# Fitting a minibinder to holo-[acyl-carrier-protein] synthase

A site that mixes charged and oily side chains poses a chemical problem: a binder must cover nonpolar surface without stranding charges away from water. Here the site belongs to holo-[acyl-carrier-protein] synthase from Streptomyces, and the binder is a 64-residue helical protein. All structures and binding effects described here are computed predictions, not measurements.

Target sequence: MTSGRPVGVGLDVLDRDELKRLVTRGWFLRYCYAPEEIEQARALQGVRRLEYLAGRFAAKEAVLKALGRGLLQGVAPRNIRVERAADGSPRVELRGEAARVASRRTVRVSITHKKTVVAAAALLVQPE

Starting binder: DFLKKLFSKISDKAPKKLAIELEKDIKEIRKEVKGDDGEGSEEEDEIDILIFVKIVLRKFLDNQ

Modelled complex:
Amino acid sequence: MTSGRPVGVGLDVLDRDELKRLVTRGWFLRYCYAPEEIEQARALQGVRRLEYLAGRFAAKEAVLKALGRGLLQGVAPRNIRVERAADGSPRVELRGEAARVASRRTVRVSITHKKTVVAAAALLVQPE
Amino acid sequence: DFLKKLFSKISDKAPKKLAIELEKDIKEIRKEVKGDDGEGSEEEDEIDILIFVKIVLRKFLDNQ
């Protein structure tokens, strides 16, 4: 059994409607989201698209907090990609400066929604 | 200019180090805005950048 130990946690909560204007802007999407996430969002419209993007925004915030950082503190959120593994679980791929800051550590996330509120948790894991 | 006005409104609550990092990231954002051909006016861009910065700064201040 291989496992890592938790060494950091981050939490984020936001109202998705705060992002309503921003998700229509190409620069916001390119700064905050990986190209794969932007492409995935193109298949969605309306509230489902906003919820998808807000969930990933909250997840990226939670990841940055777990790493001891915040938005606009030198790690662009597009460097934190949230994807689905083959078993359906959410996985985080760290790129660029996010990968450098994380070093050998990995991150697990969970995202939940209720009404207009999205919440995300991130667990920073040190491999053994 | 824009960043100076924003920070003059909140400077007592934000560390100077945050201001330096924010300015670097805003330069990157403005580069992306210029590459966003035909979307919105300059005024709309500035309003939306301000909205984004306010979200970030609120979260920073809540974590103090």

Each trial makes substitutions in the parent sequence, the best binder so far, and is compared with it.

## Along the binder's helix 3

What does F60I do in helix 3? Predicted affinity is about the same, and the parent sequence stays. The model cannot place either binder reliably on the target, so the trial says little about this position.

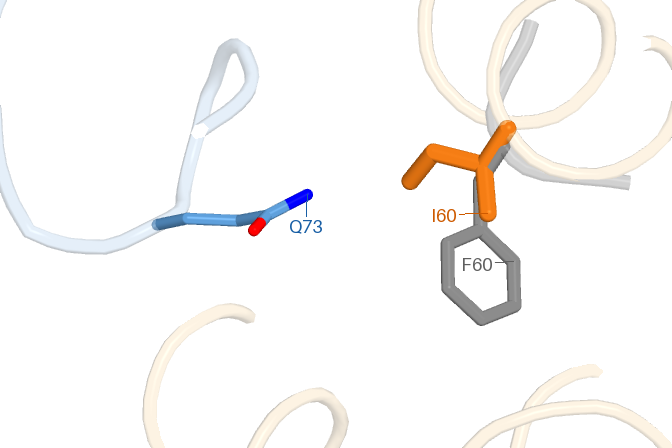
F60I near target Q73, with the old side chain gray, the new one orange and target residues blue, as in every close-up. In every panel, a dashed line is a polar contact in that particular model; the discussion ignores those that don't recur across predictions.

How does D45T, earlier in that helix, fare? It is expected to enhance affinity and joins the parent sequence. The binder now has a credible docked position, with T45 hydrogen bonding to target R25. Removing a charge from the binder's acidic stretch may help, but without a reliable earlier structure the cause is uncertain.

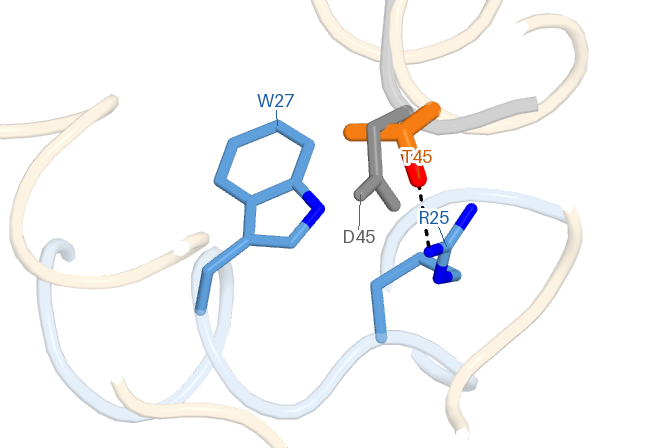
D45T with target R25 and W27.

## Helix 2 and the target's Y31 and L72

What happens with E28N in helix 2? It is predicted to weaken binding and is dropped. Binder E28 lies against target Y31 and forms a salt bridge with target R78, while asparagine holds no lasting contact. Being shorter and neutral, it probably lacks both the reach and the charge.

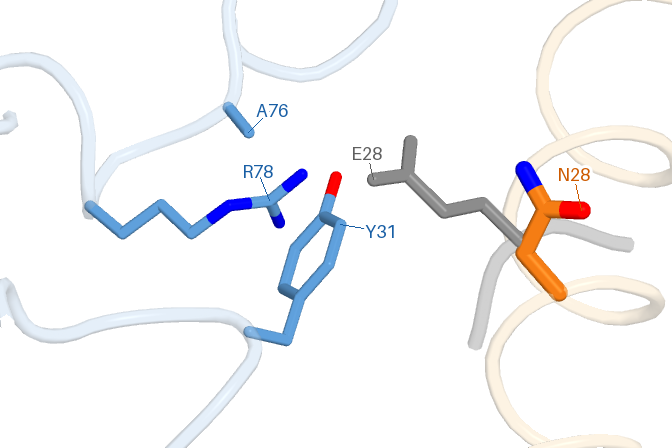
E28N with target Y31, A76 and R78.

And D25M, one turn earlier? This design is expected to be a much stronger binder and becomes the parent sequence. Binder D25 touches target L72 and hydrogen bonds to the backbone of target Q73 and G74. Methionine gives up those bonds but spans target Y31 and L72, while binder K59 loses contact with target D12. A flexible, nonpolar side chain probably suits this oily patch better than a carboxylate, which is costly to strip of water.

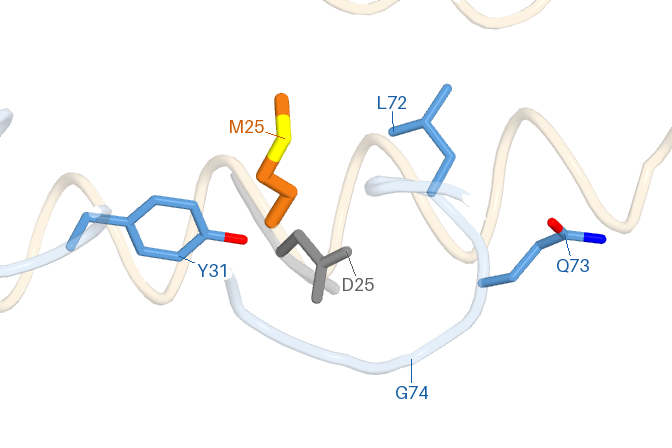
D25M with target Y31, L72, Q73 and G74.

What about E28K in helix 2 together with D48E in helix 3? Predicted affinity is lower, so neither is kept. Binder K28 still rests on target Y31, and E48 retains the salt bridges with target R21 and R25. Elsewhere, binder I55 gains target F57, and binder E39 loses a hydrogen bond to the backbone of target G26. Lysine near target R78 could be unfavorable, but the two effects cannot be separated.

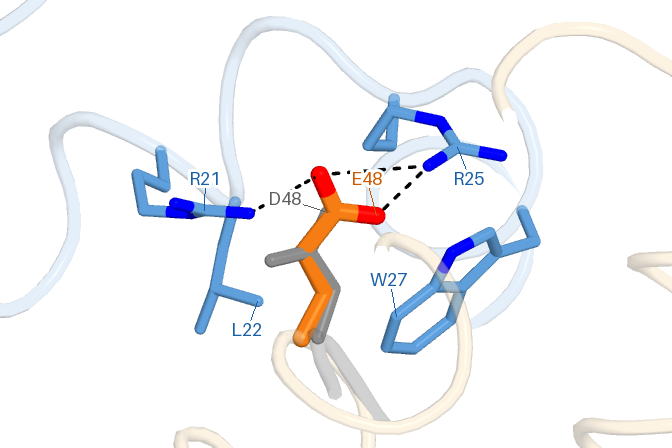
D48E with target R21, L22, R25 and W27.

Do L18T and E21H, both in helix 2, alter the picture? Expected affinity hardly moves, and the parent sequence stands. Both positions still touch target L72, and binder H21 also reaches target Q73 and G74. This edge appears to accept varied side chains.

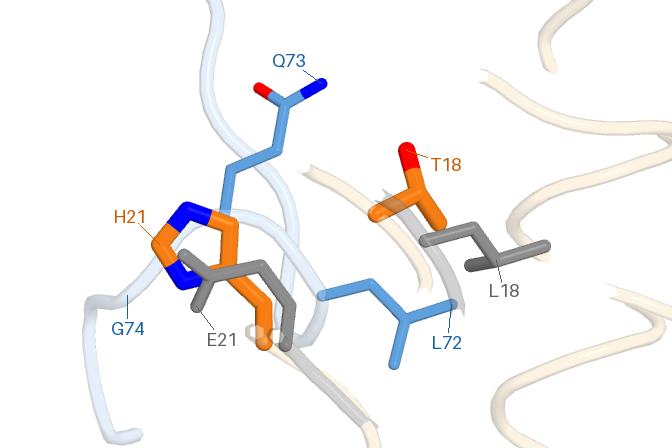
L18T and E21H with target L72, Q73 and G74.

What does G35E do at the far end of helix 2? Predicted binding is essentially unchanged, and it is left out. Glutamate, like glycine, only grazes target R30. An opposite charge nearby does not guarantee a salt bridge.

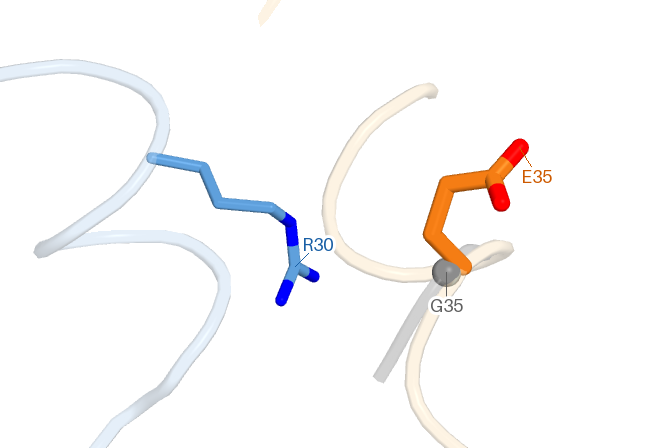
G35E with target R30.

## Helix 3 and the loop leading into it

How does D48K in helix 3 fare? By the model, this design is far less likely to bind, and it is discarded. Binder D48 forms salt bridges with target R21 and R25; with lysine there, no reliable complex emerges. The likely cause is a positive charge facing the arginines.

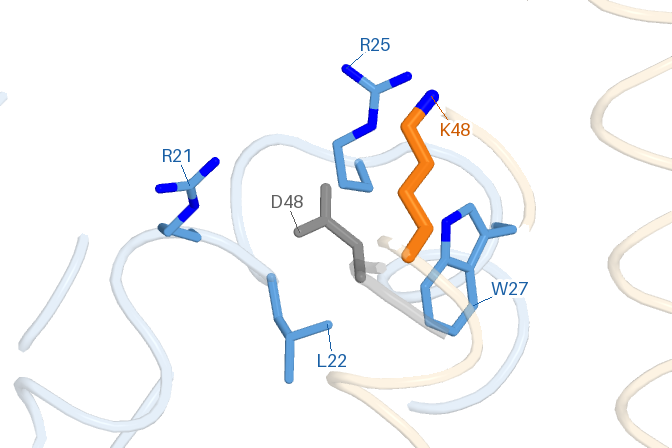
D48K with target R21, L22, R25 and W27.

What about R58Q, further along the helix? Predicted affinity stays level, and the parent sequence is retained. Binder R58 has a salt bridge with target E18, whereas glutamine makes no persistent contact. That pairing may gain little over leaving both charges in water.

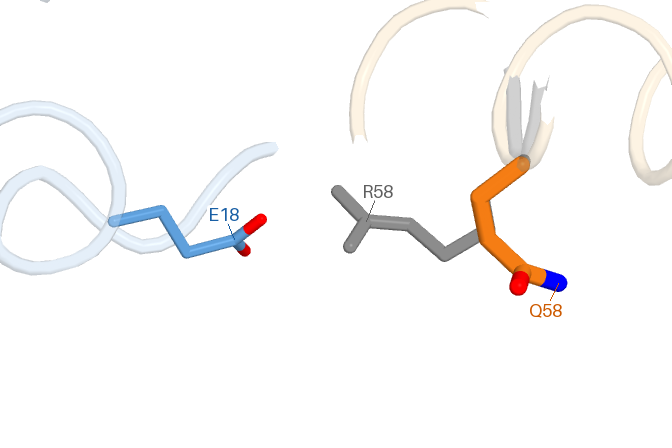
R58Q with target E18.

What comes of G35K in helix 2 with G40V in the following loop? The pair is predicted to strengthen binding, and both are carried forward. Binder K35 still only skims target R30, but V40 rests against target R25, which glycine merely brushed. Binder I55 gains target F57, while hydrogen bonds disappear between binder E39 and target R25 and G26, and between binder T45 and target R25. Valine may cover the arginine's nonpolar stem, and replacing glycines may stiffen the chain, but neither substitution can be credited alone.

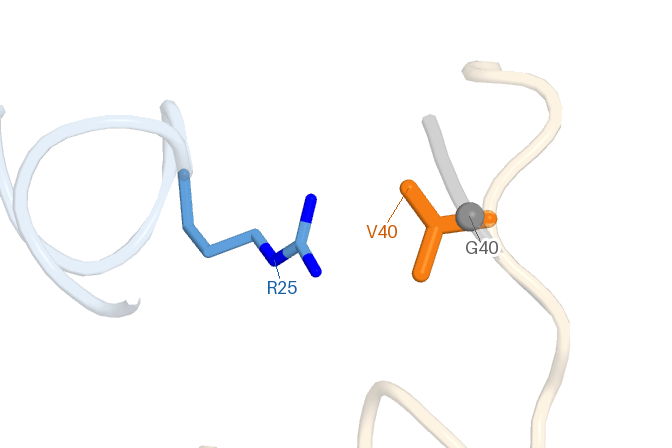
G40V with target R25.

Does E44D in helix 3 make a difference? It is expected to leave affinity much as it is, and is not adopted. Binder E44 forms a salt bridge with target R25; the shorter aspartate loses it and only brushes target R21. Binder D48, also paired with target R25, may make that bridge dispensable.

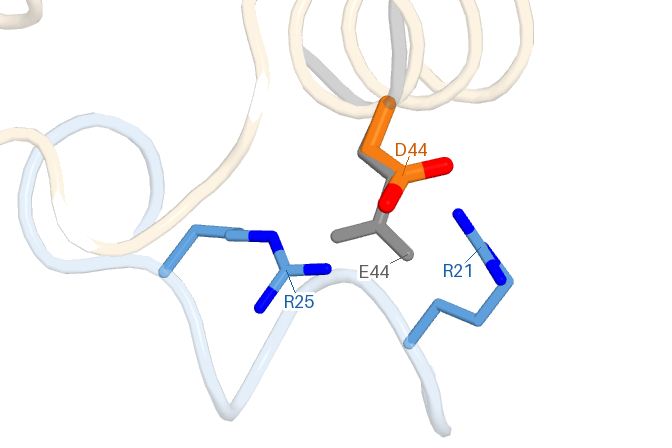
E44D with target R21 and R25.

What does D48Y do one turn along? It is expected to reduce affinity and is set aside. Tyrosine lies against target R21 and R25 but cannot replace aspartate's salt bridges. Binder E32 adds contact with target R30, and binder I55 loses target F57. Alongside D48K, this suggests that charge matters here, with a neutral residue costing less than a positive one.

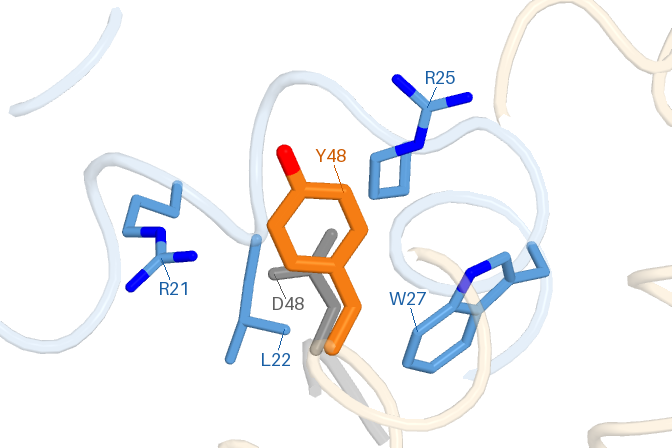
D48Y with target R21, L22, R25 and W27.

How does V56F fare, later in helix 3? The result is expected to be a weaker binder, so valine stays. Binder V56 nestles against target L71 and L72; phenylalanine keeps L71 but trades L72 for target F57. The ring may be too bulky to sit as valine does.

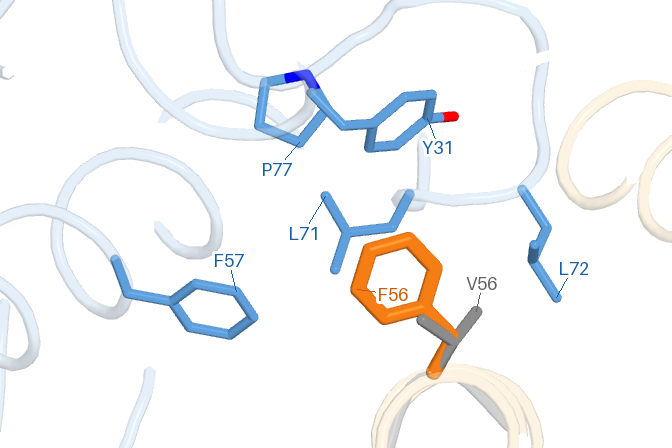
V56F with target Y31, F57, L71, L72 and P77.

## The target-facing side of helix 2

What happens with E28P in the middle of helix 2? Predicted affinity falls, and the parent sequence is kept. Proline loses glutamate's contacts with target Y31 and R78. Binder E21 and M25 also leave target L72, and binder I29 leaves target Y31. New contacts, of binder M25, T45 and D48 with target W27, R25 and R21 respectively, evidently do not compensate. Proline lacks the backbone NH that a helix uses and may distort this one.

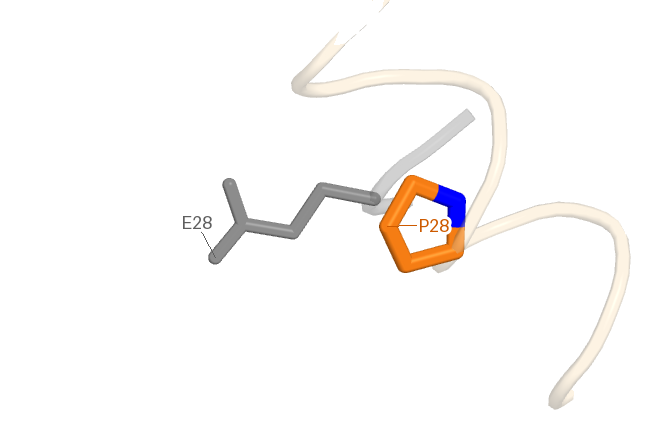
E28P, with the old binder laid onto the new pose and no target residue close enough to draw.

What does E21H do on its own? Predicted affinity is similar, and it is not retained. Binder E21 touches target L72, while histidine touches target Q73 instead. As in the paired trial, this position seems tolerant.

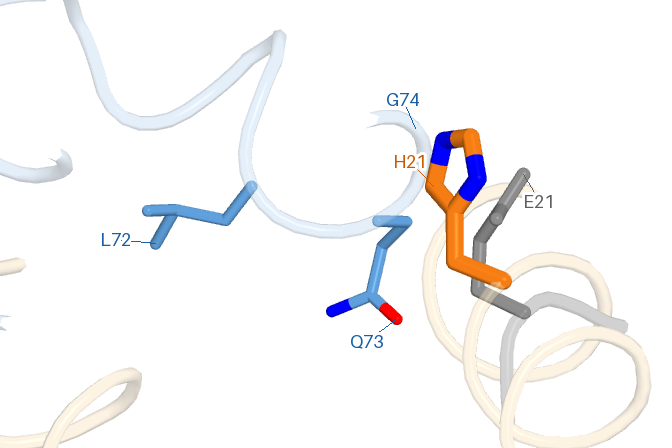
E21H with target L72, Q73 and G74.

How about D36W at the end of helix 2? By the model, it is about as likely to bind, and aspartate stays. Binder D36 touches target G26, hydrogen bonds to the backbone of target W27 and forms a salt bridge with target R30. Tryptophan loses those polar bonds but lies against target G26 and R30. Binder D37 picks up target R25 and G26, while binder E32 loses its bonds to target R30 and binder D48 lies less closely against target R25. Gains and losses may cancel.

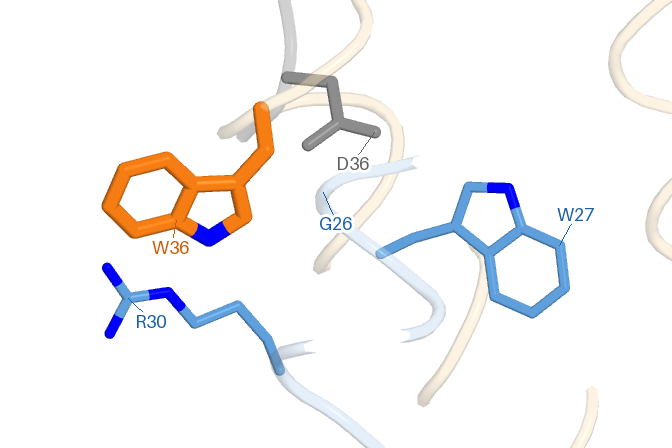
D36W with target G26, W27 and R30.

What follows from I29L with V33A, both in helix 2? Expected affinity shows no real change, and neither is adopted. Both positions keep touching target W27, position 29 also keeps target Y31, and binder D48 gains target W27. These nonpolar replacements appear to preserve the aromatic cover.

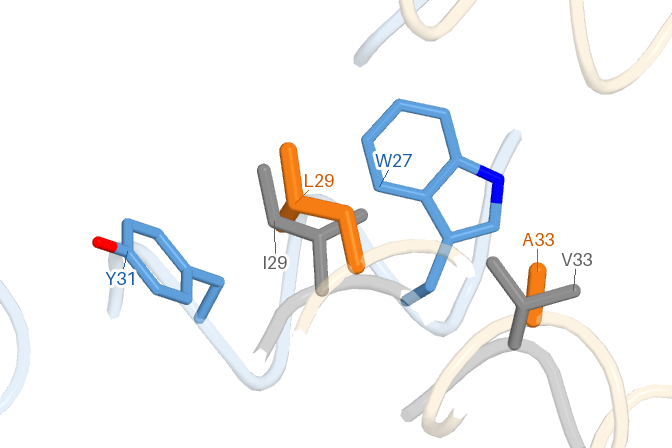
I29L and V33A with target W27 and Y31.

## What the predictions favor at this site

The best design carries D25M, G35K, G40V and D45T. It is expected to be a much stronger binder than the starting sequence, and its interface is modelled with confidence.

Final binder: DFLKKLFSKISDKAPKKLAIELEKMIKEIRKEVKKDDGEVSEEETEIDILIFVKIVLRKFLDNQ

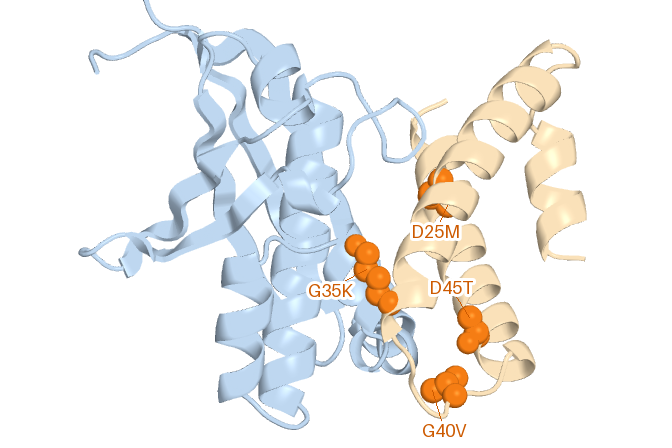
The whole final complex, with the target pale blue, the binder pale orange and the side chains that differ from the start as orange spheres.

The predictions favor a nonpolar center. Binder M25, the largest gain, bridges target Y31 and L72, and a compact side chain at binder position 56 suits target L71 and L72. Binder I29 and V33 cover target W27. Binder F52, never varied, sits among target L22, W27, F28, Y31, C32 and F57.

Around that center, the model favors aspartate at binder position 48, facing target R21 and R25, and glutamate at 28, near target Y31 and R78. It also prefers binder T45 to aspartate, and K35 with V40 to the glycines. Binder positions 21, 36, 44 and 58 tolerate the replacements tried, so not every salt bridge needs preserving. The predictions argue against aspartate at binder position 25, asparagine or proline at 28, phenylalanine at 56, and losing the negative charge at 48, above all by reversing it.